# Designing a minibinder against Ferredoxin-6

Target, Ferredoxin-6: MAKITYIEHGGAEHVVEVANGLTVMEGARDNNIPGIEADCGGACACSTCHVYVDSAWVEKLPAMDGMEEDMLDFAFEPKPGQSRLTCQLRVSDALDGLVVRMPERQI

Starting minibinder: SSRERRALRILLILFSRAVQEEDEEEMERIAREMGEVLARAGDPELARKMARLVRRMVKRKGLDQAKIDKIIEEMLAAQ

All structures and binding changes described here are computational predictions, not experimental measurements.

## Mutant 1: Arg9Pro, Lys49His, Leu53Pro

In binder helix 1, Arg9 hydrogen-bonds to the backbone of target Phe74 and rests against Phe74 and Ile107. In helix 3, Lys49 forms a salt bridge with target Asp73, and Leu53 covers target Asp70, Met71 and Phe74.

The predicted loss is large. No reliable binding arrangement emerges, plausibly because proline, lacking a backbone NH, disrupts both helices.

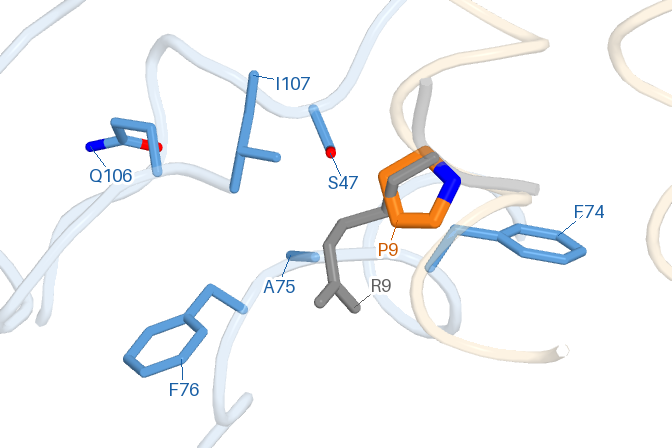
Arg9Pro overlaid on the parent's pose, with the old side chain gray, the new one orange, and target residues including Phe74 and Ile107 blue. Only one of the repeated predictions is pictured each time, with dashes for its possible hydrogen bonds; some don't hold up in repeat predictions, and the text doesn't count them.

## Mutant 2: Arg9Tyr, Met57Phe

Aromatic rings replace binder Arg9, which bonds to target Phe74, and Met57, which touches target Ala45.

A large predicted loss follows. Tyr9 reaches target Cys46 and Ser47, and Phe57 adds target Met67. However, the backbone hydrogen bond disappears, and binder Ile10 and Ile13 leave target Ile107, suggesting that the new packing displaces more useful contacts.

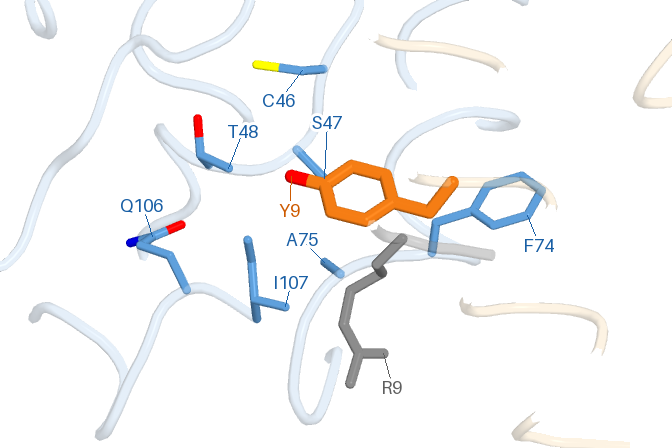
Arg9Tyr beside target Cys46, Ser47, Phe74 and Ile107.

## Mutant 3: Arg9Phe, Lys49Leu

Hydrophobic residues replace binder Arg9, against target Phe74 and Ile107, and Lys49, paired with target Asp73.

This too gives a large predicted loss. Both new side chains touch target Phe74, but neither can supply the former hydrogen bond or salt bridge, which may explain the cost.

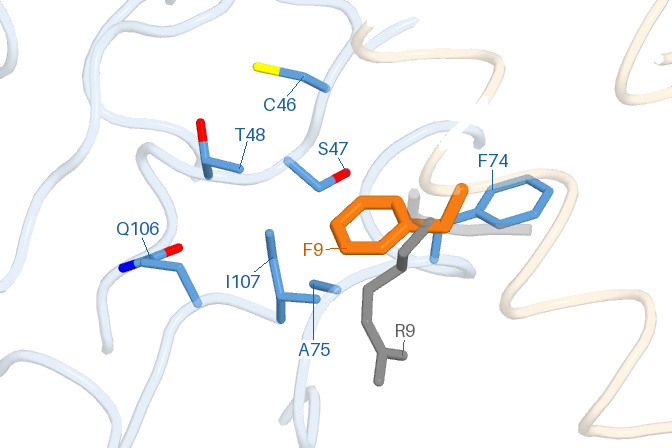
Arg9Phe near target Ser47, Phe74 and Ile107.

## Mutant 4: Leu12Met, Arg52Gln

Binder Leu12 lies against target Phe74, while Arg52 forms a salt bridge with target Asp70.

The result is a predicted loss. Met12 contacts target Cys46 and Met71 instead, and neutral Gln52 only grazes target Asp70. Losing the charge pair is a likely cause.

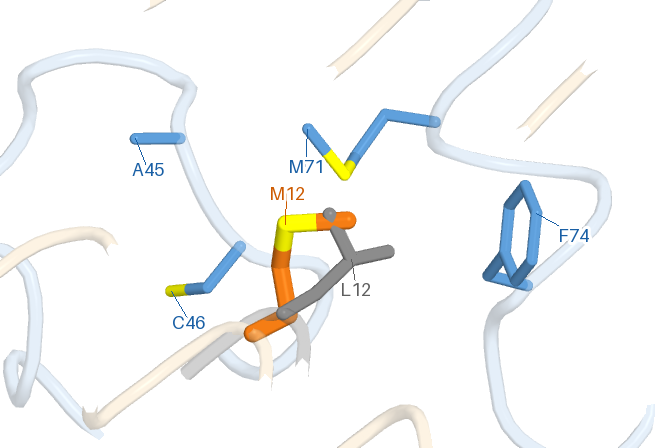
Leu12Met among target Cys46, Met71 and Phe74.

## Mutant 5: Arg5Tyr, Lys49Met

Both original binder residues engage target Asp73, Arg5 through its backbone and Lys49 through its carboxylate.

Replacing them brings a large predicted loss. Tyr5 and Met49 lie against target Phe74, but both polar links to Asp73 vanish. A new salt bridge from binder Arg60 to target Asp65 apparently cannot compensate.

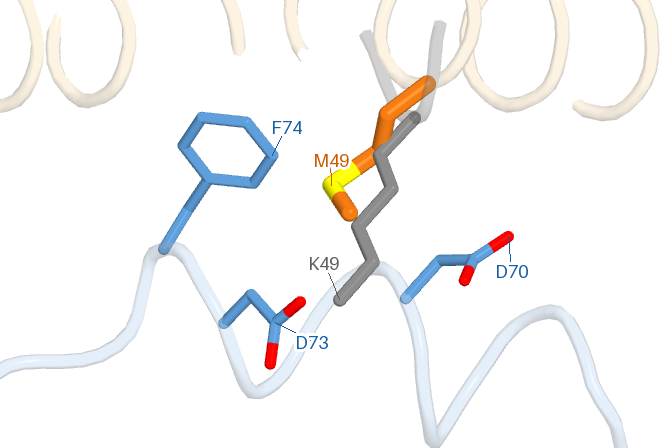
Lys49Met with target Asp70, Asp73 and Phe74.

## Mutant 6: Leu8Arg, Leu12Arg

Charged side chains replace two leucines in binder helix 1 that contact target Phe74.

The model predicts a loss. Arg8 pairs with target Asp73, and Arg12 bonds to the target backbone at Phe74 and Ala75. Yet the binder shifts, and its Arg5 and Arg9 lose their backbone hydrogen bonds. The added arginines seem to compete for partners already in use.

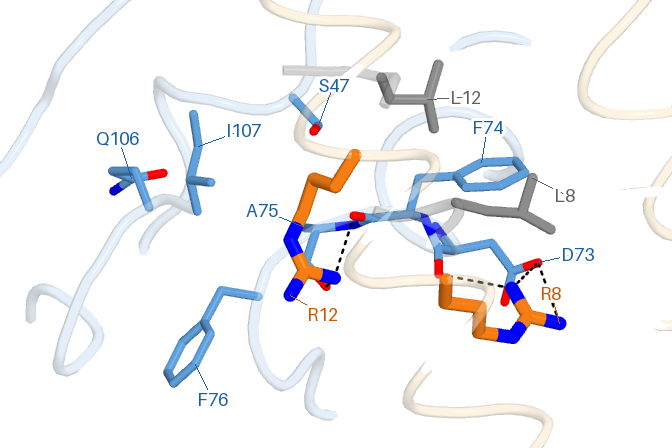
Leu12Arg and Leu8Arg near target Asp73, Phe74 and Ala75, with the old binder overlaid on the new pose.

## Mutant 7: Arg9Phe, Met50Gln

Binder Arg9 and Met50 meet target Phe74 from different helices.

Their replacement produces a large predicted loss. Phe9 touches target Cys46, Ser47, Phe74 and Ile107 without a hydrogen bond, while Gln50 scarcely reaches that phenylalanine. Binder Leu8 also leaves it, so poorer burial of the target's ring may contribute.

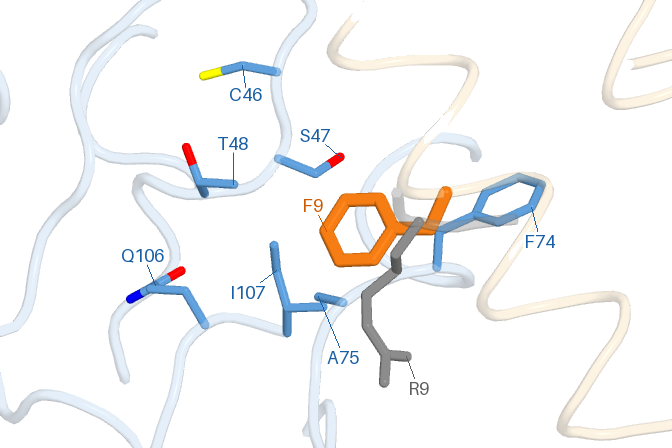
Arg9Phe alongside target Cys46, Ser47, Phe74 and Ile107.

## Mutant 8: Leu46Lys, Leu53Ile

In binder helix 3, Leu46 touches target Phe74, and Leu53 spans target Asp70, Met71 and Phe74.

The pair yields a predicted gain, and this mutant becomes the parent sequence. Both positions keep their packing partners, and Lys46 adds a salt bridge to target Asp73. Binder Arg5 gains a backbone hydrogen bond as Arg9 loses one. Lysine probably suits this spot because its hydrocarbon stem meets the ring while its tip meets the acid, though Ile53 may also help.

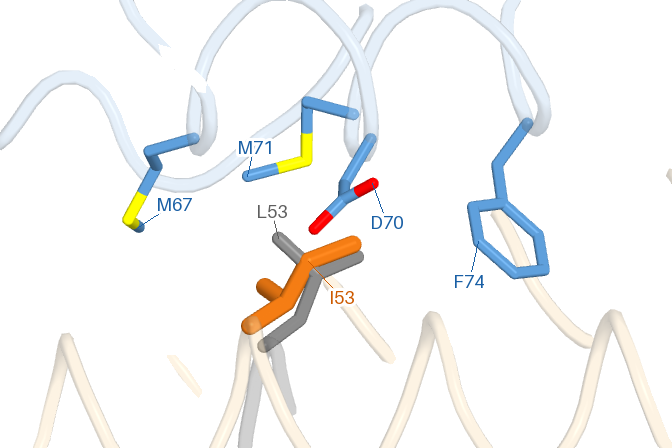
Leu53Ile facing target Met67, Asp70, Met71 and Phe74.

## Mutant 9: Ile10Arg, Leu12Ser, Arg17Lys

In the new parent sequence, Ile10 touches target Ile107, Leu12 touches target Met71, and Arg17 pairs with target Asp39.

A loss is predicted. Ser12 and Lys17 make only marginal contact, while Arg10 stays against target Ile107. Binder Arg6 also approaches target Arg105. Reduced packing, the missing salt bridge and charge repulsion could each contribute.

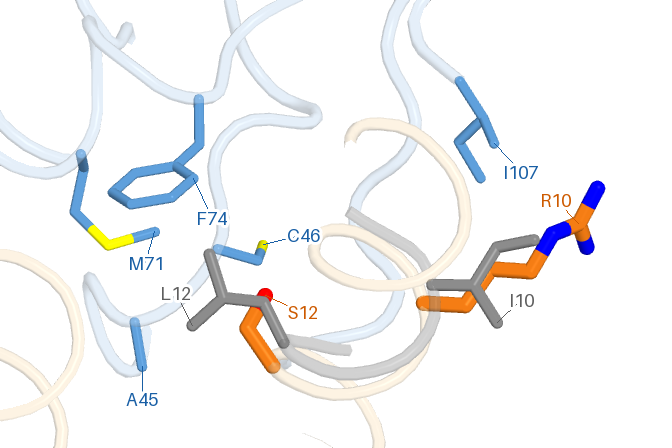
Leu12Ser and Ile10Arg with target Ala45, Cys46, Met71 and Ile107.

## Mutant 10: Lys46Pro, Arg56Leu

Binder Lys46 engages target Asp73 and Phe74, and Arg56 leans on target Met67.

Predicted binding is essentially unchanged, so the parent sequence stays. Both positions retain their packing, and the restored bond from binder Arg9 to target Phe74 may offset the lost salt bridge. Proline is perhaps tolerated because it lies near the start of helix 3.

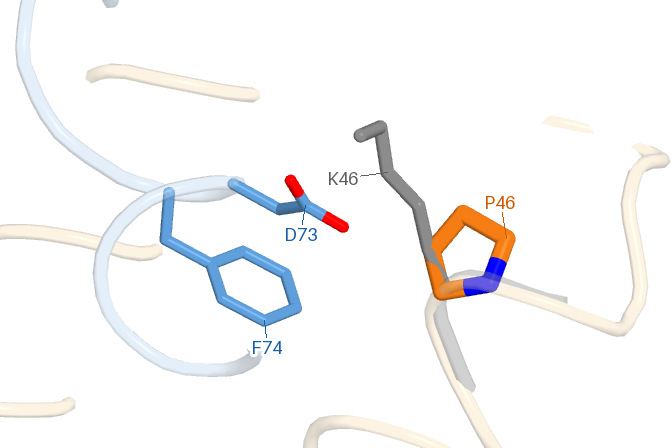
Lys46Pro beside target Asp73 and Phe74.

## Mutant 11: Leu12Met, Arg56Lys, Arg60Ile

Binder Leu12 contacts target Met71, Arg56 contacts target Met67, and Arg60 skims target Ala43, Cys44 and Met67.

Neither gain nor loss is predicted, and the replacements are dropped. Met12 meets target Phe74, Lys56 stays on target Met67, and Ile60 has no lasting partner. Methionine's apparent acceptability here adds suspicion to Arg52Gln in mutant 4, although the backgrounds differ.

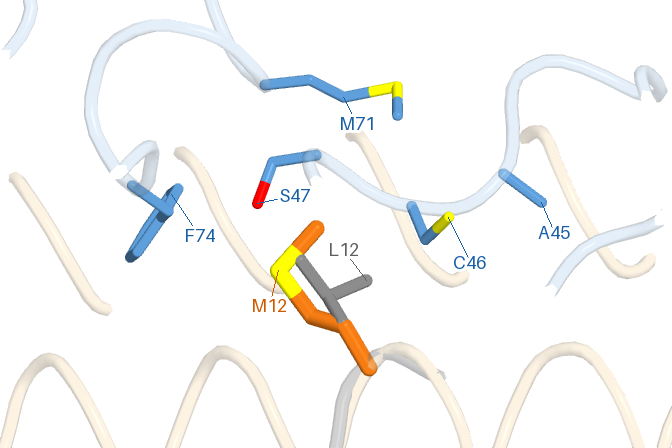
Leu12Met near target Ala45, Met71 and Phe74.

## Mutant 12: Arg5Met, Arg56Thr

Binder Arg5 bonds to the target backbone at Asp73 and Ala75, while Arg56 rests on target Met67.

A predicted gain makes this the parent sequence. Met5 settles against target Phe74, Thr56 keeps target Met67, and binder Arg9 regains its backbone hydrogen bond. Better enclosure of the target's ring may help, but Tyr5 also touches it in mutant 5, so that contact alone guarantees nothing.

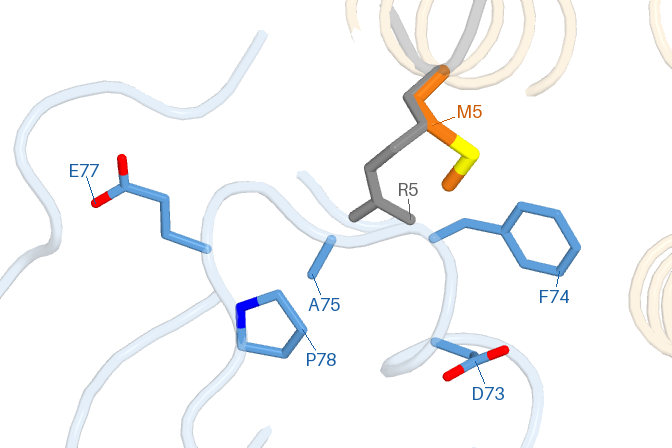
Arg5Met with target Asp73, Phe74 and Ala75.

## Mutant 13: Arg9Gln, Ile53Tyr

Binder Arg9 now lies along target Phe74, Ala75, Phe76 and Ile107, and Ile53 covers target Asp70, Met71 and Phe74.

The mutant shows a large predicted loss. Gln9 hydrogen-bonds to target Ser47, Phe74 and Gln106 but packs less widely. Tyr53 leaves target Phe74 and bonds to the backbone of target Cys44, while binder Arg17 loses its salt bridge. Extra hydrogen bonds apparently cannot make up for these losses.

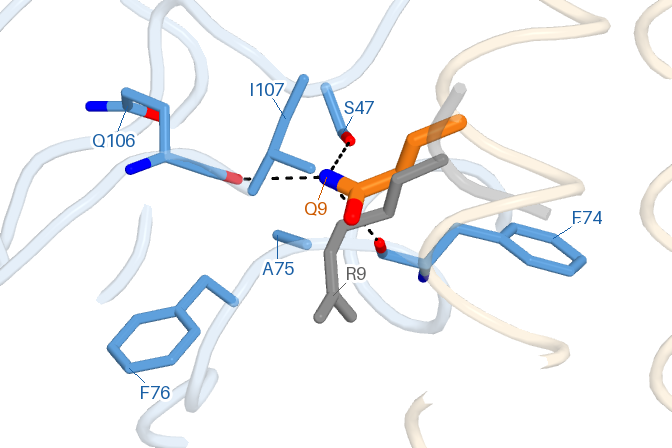
Arg9Gln among target Ser47, Phe74, Gln106 and Ile107.

## Mutant 14: Lys46Glu, Arg52Pro

In the parent sequence, Lys46 touches target Phe74 and Arg52 pairs with target Asp70.

Again the predicted loss is large. Both contacts fade. Glutamate may be repelled by target Asp73, while proline removes a salt bridge and probably distorts the middle of helix 3.

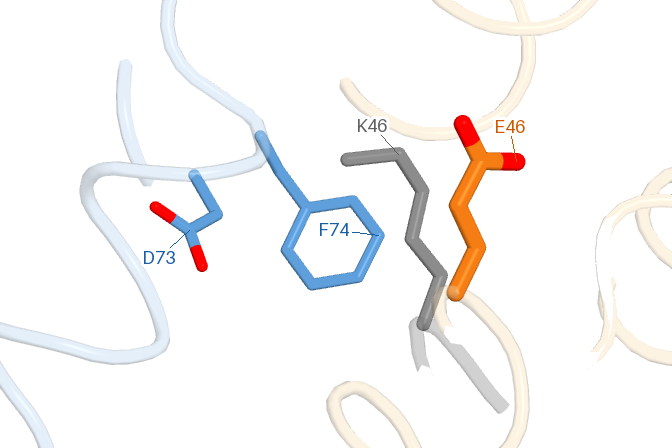
Lys46Glu next to target Asp73 and Phe74.

## Mutant 15: Ser16Tyr, Ala41Ile, Leu76Tyr

Binder Ser16 only brushes target Cys40 and Ala45. Ala41 and Leu76, in binder helices 2 and 4, have no persistent target contact.

The model predicts a gain, and all three replacements enter the parent sequence. Tyr16 lies against target Cys40, Ala43 and Ala45 and hydrogen-bonds to the Cys40 backbone. Binder Arg9 and Arg60 gain backbone bonds, although Arg17 loses its salt bridge. Tyrosine's reach into this loop is the likeliest explanation, but Ile41 and Tyr76, still without steady contacts, could act indirectly.

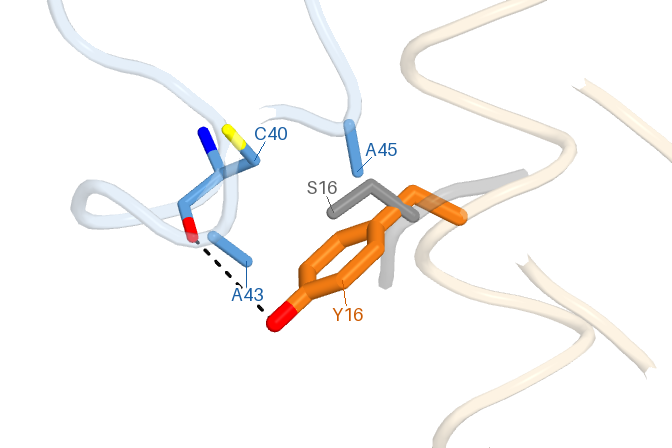
Ser16Tyr beside target Cys40, Ala43 and Ala45.

## Mutant 16: Arg6Phe, Leu8Met, Leu12Asn

Binder Arg6 touches target Ile107, Leu8 touches target Phe74, and Leu12 now only grazes target Ala45, Met71 and Phe74.

Predicted binding holds roughly level, and the parent sequence is retained. Phe6 and Met8 keep the same partners, which may explain the tolerance. Asn12 bonds to the backbone of target Ala45 without evident net benefit.

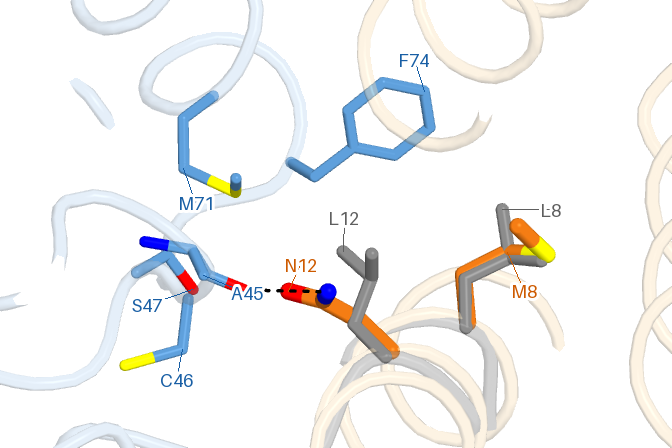
Leu12Asn and Leu8Met with target Ala45, Met71 and Phe74.

## The final design

Mutant 15 is the best design, with a confidently modelled interface and a large predicted gain over the start. It carries Arg5Met, Ser16Tyr, Ala41Ile, Leu46Lys, Leu53Ile, Arg56Thr and Leu76Tyr.

Final sequence: SSREMRALRILLILFYRAVQEEDEEEMERIAREMGEVLARIGDPEKARKMARIVRTMVKRKGLDQAKIDKIIEEMYAAQ

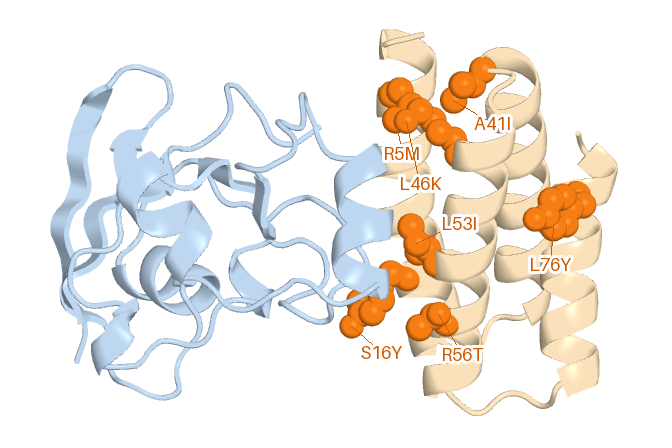
The final complex, with the target pale blue, the binder pale orange, and side chains that differ from the start as orange spheres.

## What Ferredoxin-6 wants from a binder

The predictions favor surrounding target Phe74 with nonaromatic hydrophobic side chains at binder positions 5, 8, 50 and 53. Positive charges border this patch, with Lys46 and Lys49 meeting target Asp73 and Arg52 meeting target Asp70. At binder position 9 they favor arginine, which combines backbone hydrogen bonding with extended packing. Every mutant replacing it shows a large predicted loss, though each also carries other changes. At position 16, tyrosine offers the reach to engage the target's Cys40 loop.

Binder positions 6, 12, 56 and 60 appear more permissive. The predictions argue against stripping charge from positions 49 and 52, placing arginines at 8 and 12 together, or introducing proline mid-helix. Because the replacements come in groups, these individual preferences remain inferences.